# A nanobody against the ribosomal silencing factor RsfS

Target, RsfS from Jeotgalibaca ciconiae: MDKQIGGNNILNSEEILEVVVKAADDKLAEDIMVLDVRGLTSLGDYFVVMNGRNERQMGAIIDGIVEAAHKNKIAIKNQEGKDSGSWTLLDLTDVIVHVFSSSDRSYYNLEKLWSDAPLVDISGMVSE

Starting nanobody: EVQLVESGGGLVQAGGSLRLSCVASGISIDYGILAWYRQPPGNERDWVATIFLGLTAYADSVKGRFTVSRDNAKNTLYLQMNSLEPEDTATYYCWDVYRNIWGQGTLVTVSS

Predicted starting complex, target first:
């Protein structure tokens, strides 16, 4: 747990993950998937992948996650692809977020990739 | 400018091996979902393999013979191709899934 009084990122990576997933779900992000990447890379603890139905919804999802991060004093280390309209990466240090605008080719190859992936159960973080 | 450049193609006998490289410039592959596709002469591009971090997936036709890997320090994606068959003859392309960027391709010819 990386708790720091009076600084950034007072939440641990699991708490950050919950903030991200709930914010994305509130904006109706589709196909939210979370990978535990601690055994795969040193780039972070969790990778979160999701889809917006169109460019406008993708923007709303990104804004919702950024707002939630700000409210919870989670540092946003990097944003990439913000102006593309098709893909955005948010680097929240321990949690790396990938938001796509809808694209059939992205999900086609990811489905086979995910079959053996170390997926995190997020059912408790999303609305039914 | 963002570029993907493949290399390592060539002529090889059936049963042989080749290693293809795809060097990225202008972007980092660290977070990337990266794929290899191939286009046999006169045919459409077929998916070969995908890598995301340490996760990999393969087309059934190449599983057990091909290995996709990456070297983040060199910003390079690899495809190790073993036990090559004439049916593997194709132009091989690397693809950055996120950015929808393709390389120009490298030709692999497998002779019987």
């Amino acid at each position: 747990m990386d708790k720091q009084i009076g600084g950034n990122n007072i939440l641990n990576s699991e708490e950050i993950l919950e903030v991200v997933v709930k914010a994305a779900d509130d904006k109706l992000a589709e196909d939210i998937m979370v990978l535990d990447v601690r055994g795969l890379t040193s780039l972070g603890d969790y990778f979160v992948v999701m889809n917006g139905r169109n460019e406008r919804q993708m923007g709303a999802i990104i804004d919702g996650i950024v707002e939630a991060a700000h409210k919870n004093k989670i540092a946003i280390k990097n944003q990439e692809g913000k102006d593309s309209g098709s893909w955005t990466l948010l680097d929240l240090t321990d949690v790396i977020v990938h938001v796509f605008s809808s694209s059939d080719r992205s999900y086609y190859n990811l489905e086979k990739l995910w079959s053996d992936a170390p997926l995190v159960d997020i059912s408790g973080m999303v609305s039914e | 400018e963002v570029q993907l450049v493949e290399s390592g193609g060539g002529l090889v006998q059936a049963g042989g091996s080749l290693r293809l490289s795809c060097v990225a410039s202008g972007i980092s592959i660290d977070y990337g979902i990266l794929a290899w596709y191939r286009q046999p002469p006169g045919n459409e591009r077929d998916w070969v393999a995908t890598i995301f971090l340490g996760l990999t997936a393969y087309a059934d036709s190449v599983k057990g013979r091909f290995t996709v890997s990456r070297d983040n320090a060199k910003n390079t994606l690899y495809l190790q191709m073993n036990s090559l068959e004439p049916e593997d003859t194709a132009t091989y392309y690397c693809w950055d899934v996120y950015r929808n960027i393709w390389g120009q391709g490298t030709l692999v010819t497998v002779s019987s």

The site on RsfS combined a largely hydrophobic sheet face (Phe47, Trp87, Leu89, Ile96, His98, Phe100), loop residues such as Leu43, and a short helix bearing Leu110, Lys112, Leu113 and Trp114. The nanobody reached it with its three binding loops, the CDRs, and part of its framework. Residues are numbered sequentially along each chain, without an antibody numbering scheme.

All structures and mutational effects here came from computer predictions, and none was measured. Each variant was built from, and compared with, the incumbent, the best design up to that point.

## CDR1 and CDR2 around the target's Phe47

F52Q + L53A left predicted binding essentially unchanged. In CDR2, Phe52 had touched the target's Leu35, Phe47, Leu113 and Trp114. Glutamine lost Leu35 but hydrogen-bonded to Trp114, while Ala53 gave up the target's Val37 and kept Thr41 and Phe47. The new bond may have offset the smaller hydrophobic surface. The starting design remained the incumbent.

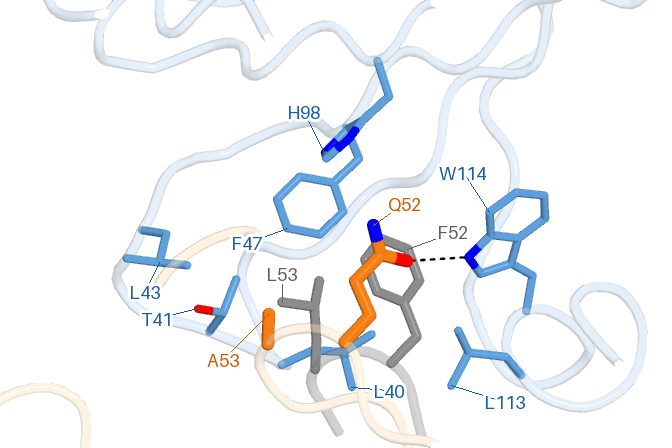
F52Q + L53A near the target's Phe47, Leu113 and Trp114, with old side chains gray, new ones orange and target residues blue. Dashes in these pictures mark polar contacts in a single prediction; the discussion ignores those that don't recur across predictions.

With D30N + F52V, computed binding went down. Asp30 in CDR1 had rested against the target's Leu43, and Phe52 had spanned sheet and helix. The variant could not be placed reliably on the target, so its contacts were unknown and neither mutation could be singled out.

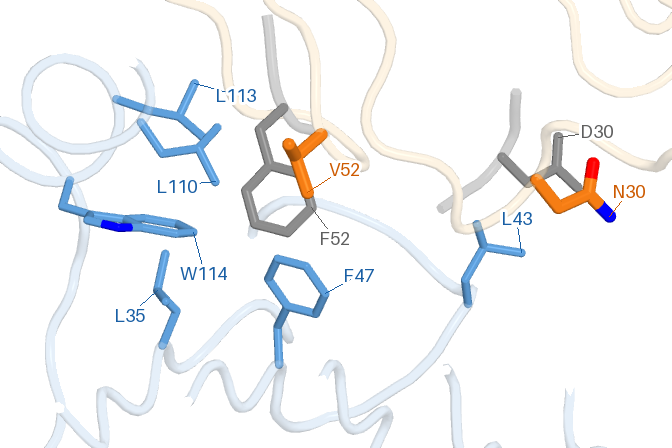
D30N + F52V, with the target's Leu35, Leu43, Phe47, Leu113 and Trp114.

Y31M + L53K was predicted to bind far worse, and its placement was also uncertain. Tyr31 had lain against the target's Leu43, Phe47, Leu89 and Ile96 and hydrogen-bonded to Asp91. Losing that ring could have been costly, as could putting a charge where Leu53 had met the target's Val37 and Phe47.

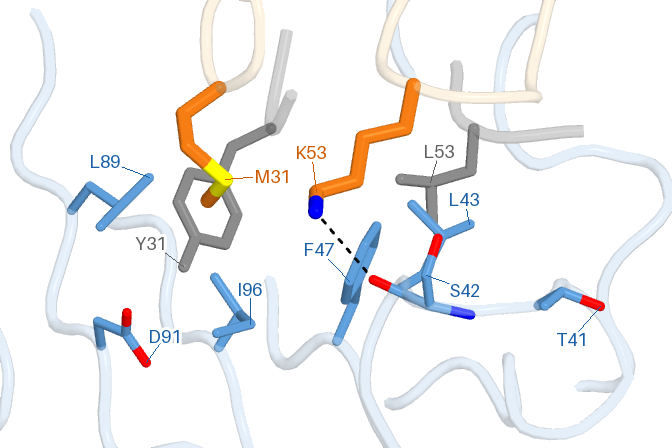
Y31M + L53K, with the target's Leu43, Phe47, Leu89, Asp91 and Ile96.

## CDR1 and CDR3 across the sheet

For Y31F + Y98P, predicted affinity was higher. Without a hydroxyl, Phe31 lost the hydrogen bond to the target's Asp91 and the contact with Leu89, but stayed against Leu43, Phe47 and Ile96. In CDR3, Pro98 kept the target's Trp87 and Phe100 while giving up a hydrogen bond to His98. The binder's Asp60 also lost its salt bridge to Lys112. These losses did not explain the gain, though proline may have stiffened the loop usefully. Both mutations passed into the new incumbent.

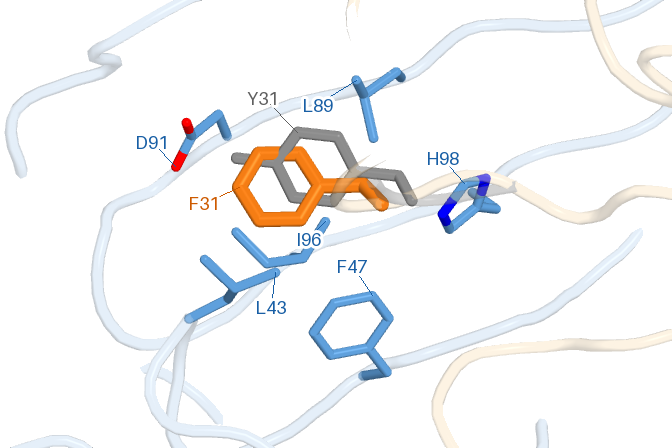
Y31F, with the target's Leu43, Phe47, Leu89, Asp91 and Ile96.

V97M made no real difference to computed binding. The longer CDR3 side chain traded the target's Ser106 for Phe100 and Leu110, but the binder's Ile33 lost Leu110 and its Thr50 lost Leu113. Methionine apparently redistributed the hydrophobic contact, and Val97 stayed.

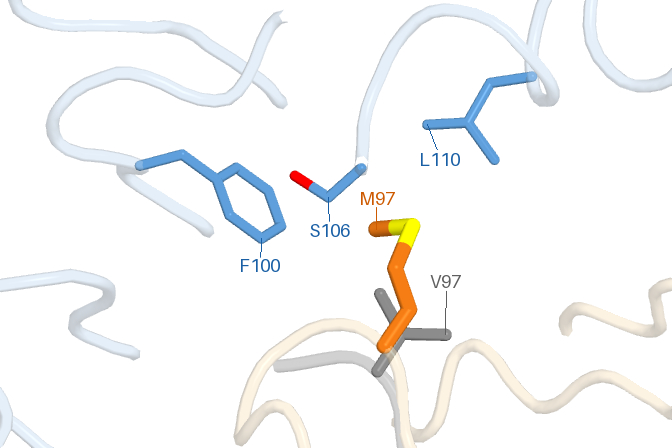
V97M, with the target's Phe100, Ser106 and Leu110.

Predicted binding was reduced by F31N + P98V. Small, polar Asn31 retained only the target's Phe47, whereas Val98 met Trp87 and Phe100 as proline had. The contacts pointed to position 31, although losing proline's rigidity could also have mattered.

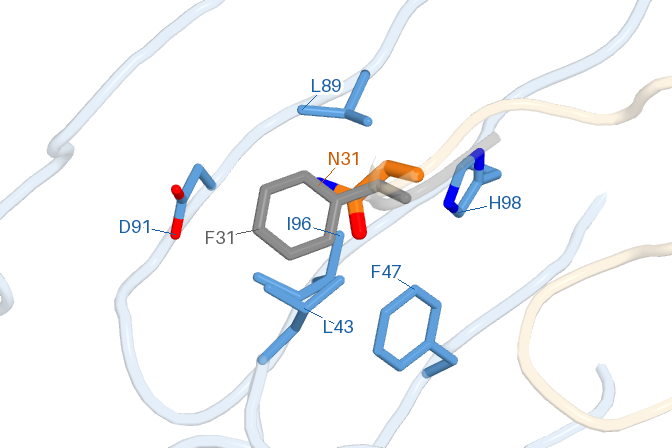
F31N, with the target's Leu43, Phe47, Asp91 and Ile96.

F31Y + P98R gave a lower predicted affinity. Tyr31 recovered the target's Leu89 and the hydrogen bond to Asp91. Arg98 formed a salt bridge with the target's Glu80, made a backbone hydrogen bond to Trp87 and reached Leu89 and His98, while the binder's Trp95 lost Ser106. New polar bonds need not help, because the groups forming them must first shed water.

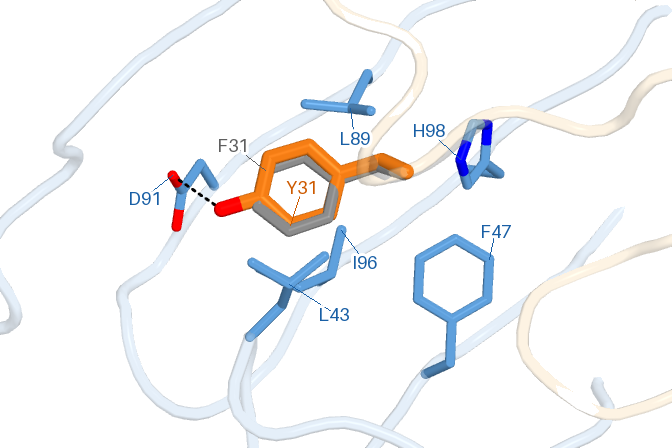
F31Y, with the target's Phe47, Leu89, Asp91 and Ile96.

## CDR2 and its neighboring framework

After F52P, computed binding went down sharply. The incumbent's Phe52 had touched the target's Phe47 and Trp114, but the proline variant yielded no dependable complex. Since glutamine had been tolerated here alongside L53A, the likelier problem was proline's constrained backbone, which may have distorted CDR2.

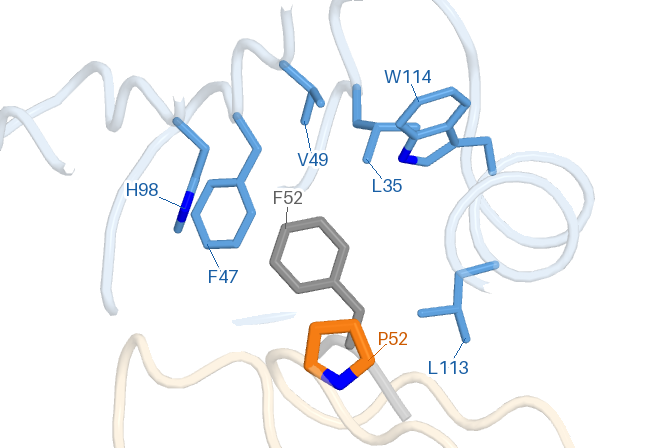
F52P, with the target's Phe47, Leu113 and Trp114.

Y58H was predicted to bind about as well as the incumbent. Neither side chain at this CDR2 position touched the target consistently, which fitted the result. The binder's framework Trp47 lost contact with Asn109 at no evident cost, and Tyr58 was retained.

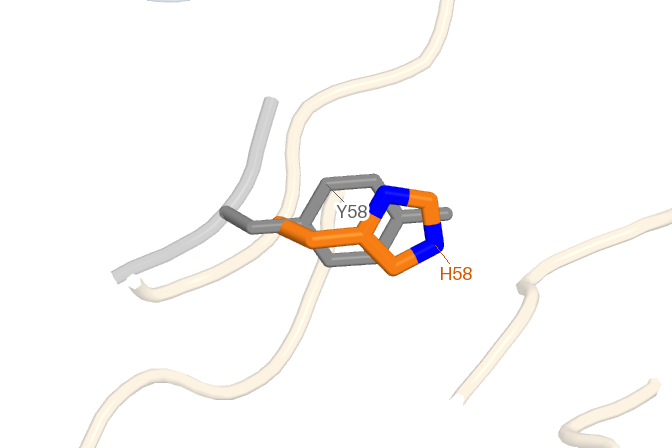
Y58H, with no target residue near enough to be drawn.

## From the target's Glu80 to its helix

F52L + P98R lowered predicted affinity. Leu52 preserved the contacts with the target's Phe47 and Trp114 and added Leu113. Arg98 again paired with Glu80 but lost proline's contact with Phe100, and the binder's Ile33 gained the target's Trp87 while its Arg99 lost it. Adjacent arginines may have competed for the same small patch.

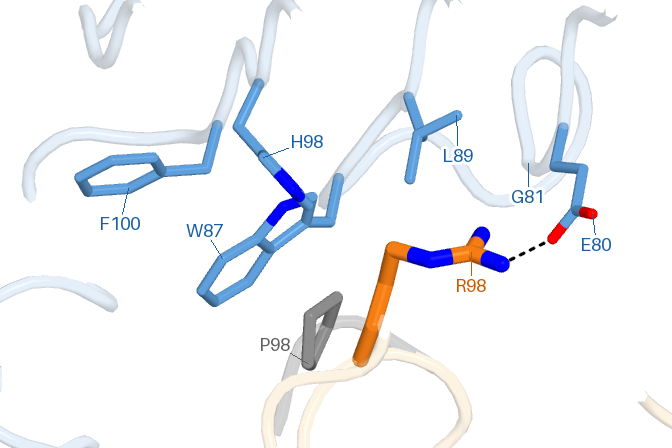
P98R, with the target's Glu80, Trp87 and Phe100.

Computed binding also went down with I33V + P98R. In CDR1, Ile33 had touched the target's His98, Phe100 and Leu110, but the shorter valine met only Trp87. Arg98 bridged to Glu80 and left Phe100, and the binder's Arg99 again lost Trp87. Although Phe52 gained the target's His98, the hydrophobic center seemed less well covered.

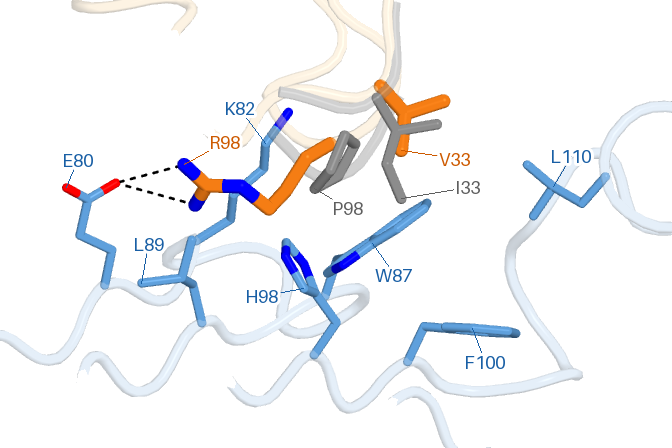
I33V + P98R, with the target's Glu80, Trp87, His98, Phe100 and Leu110.

With T50L + F52S, predicted binding was about unchanged. Ser52 kept the target's Phe47 but lost Trp114, while Leu50 extended threonine's contact with Leu113 to Asn109 and Leu110. Neighboring binder residues shifted too: Ile33 took over Phe47 from Phe31, Leu53 exchanged Val37 for Leu43 and Ile96, and Leu55 left Ala117. Added bulk at 50 may have compensated for its loss at 52. The pair was not adopted.

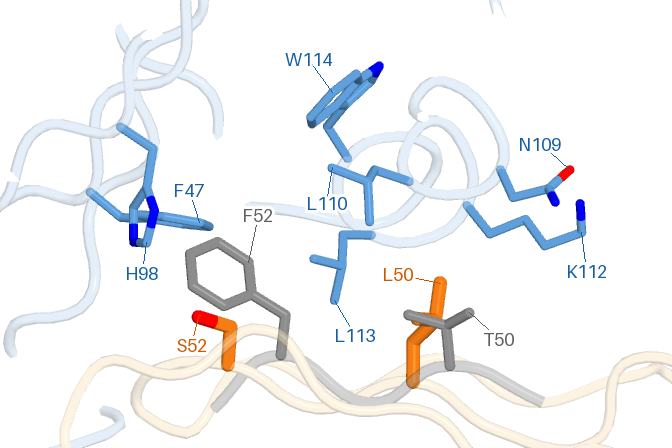
T50L + F52S, with the target's Phe47, Asn109, Leu110, Leu113 and Trp114.

F31L + P98R was predicted to bind worse. Leu31 reached the target's Leu89 but lost Phe47, and Arg98 exchanged Phe100 for Glu80, while the binder's Asp60 regained its salt bridge to Lys112. Arg98 had now accompanied lower predicted affinity with each of four partner mutations. That made it the common suspect, though it was never tested alone.

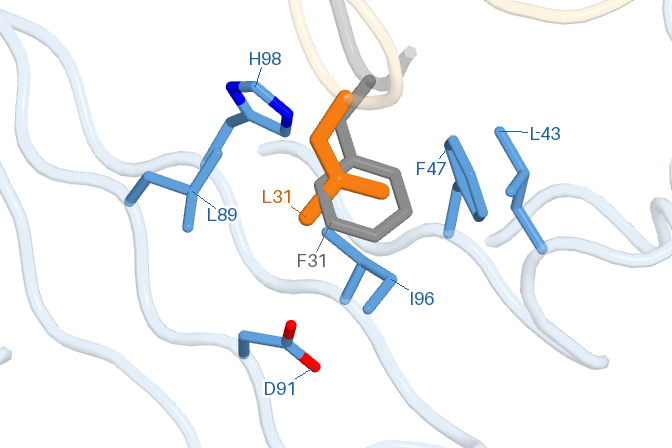
F31L, with the target's Leu43, Phe47, Leu89 and Ile96.

I33E + T50K greatly reduced predicted binding, leaving no trustworthy model of the complex. Ile33 had lain against the target's His98, Phe100 and Leu110, and Thr50 against Leu113. Burying charged groups on such a nonpolar surface would probably be expensive, though either mutation could have dominated.

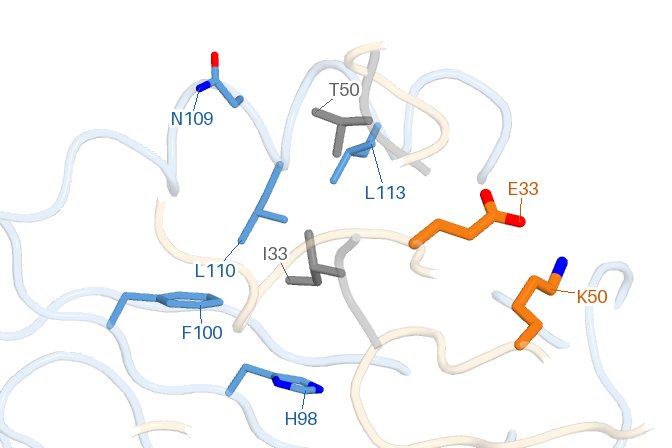
I33E + T50K, with the target's His98, Phe100, Leu110 and Leu113.

## CDR2 beside the target's Val37 and Ala117

With L53A alone, computed binding went up. Alanine still touched the target's Val37 and Phe47, losing only Thr41. Meanwhile the binder's Leu55 gained Pro118, and its Asp60 recovered the salt bridge to Lys112. A smaller side chain may have let CDR2 settle more comfortably. The earlier neutral result had included F52Q and used a different background, either of which could have masked the benefit. This variant became the incumbent.

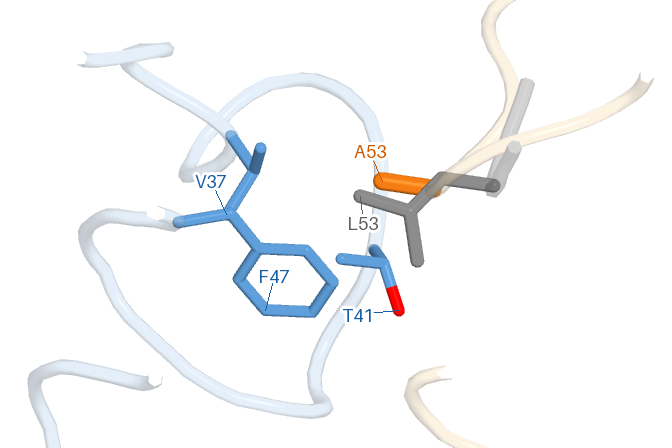
L53A, with the target's Val37, Thr41 and Phe47.

Predicted binding was improved by G32S + L55V. Val55 kept the target's Ala117 and gained Leu113, relinquishing Leu35, Leu40 and Pro118. Position 32 made no consistent target contact as glycine or serine, but the neighboring Phe31 gained the target's Leu89. Serine may have steadied CDR1, or valine may have fitted better against the helix; their contributions could not be separated. Both were carried forward.

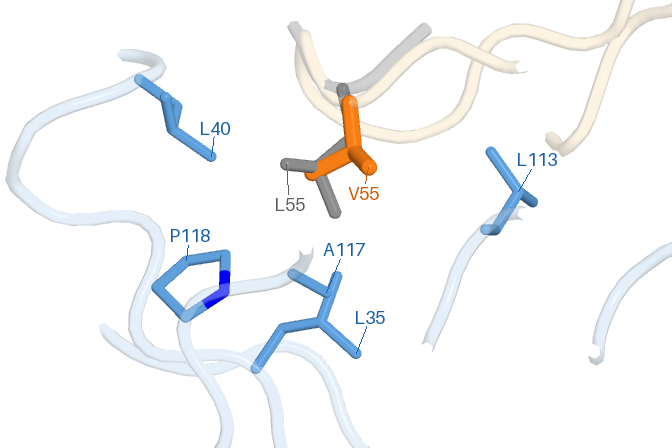
L55V, with the target's Leu35, Leu40, Leu113, Ala117 and Pro118.

## The whole interface

The best design carried Y31F + G32S + L53A + L55V + Y98P. It was predicted to bind far better than the start, with a confidently modelled interface.

Final nanobody: EVQLVESGGGLVQAGGSLRLSCVASGISIDFSILAWYRQPPGNERDWVATIFAGVTAYADSVKGRFTVSRDNAKNTLYLQMNSLEPEDTATYYCWDVPRNIWGQGTLVTVSS

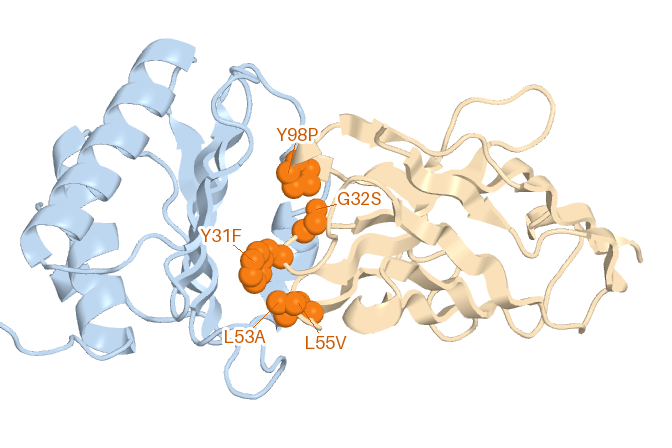
The final complex, with the target pale blue, the binder pale orange and side chains that differ from the start as orange spheres.

The predictions favored a mostly hydrophobic, well-fitted binding face. At binder position 31, that meant an aromatic ring over the target's Leu43, Phe47, Leu89 and Ile96, with no need for a hydroxyl. Ile33 and Thr50 met the target's Leu110 and Leu113, and Phe52 linked the sheet to Leu113 and Trp114, although smaller residues at 52 were tolerated in some combinations. Compact side chains were favored nearby: alanine at 53 and, as parts of paired changes, valine at 55 and proline at 98, the latter against the target's Trp87 and Phe100. Polar anchors remained from the binder's Arg99 to Glu80 and from its Tyr37 to Asn109.

The predictions argued against proline at 52 and, less directly because the mutations came in pairs, against charges at 33, 50 and 53, nonaromatic residues at 31, and arginine at 98. On this site, they rewarded fit more consistently than extra hydrogen bonds or salt bridges.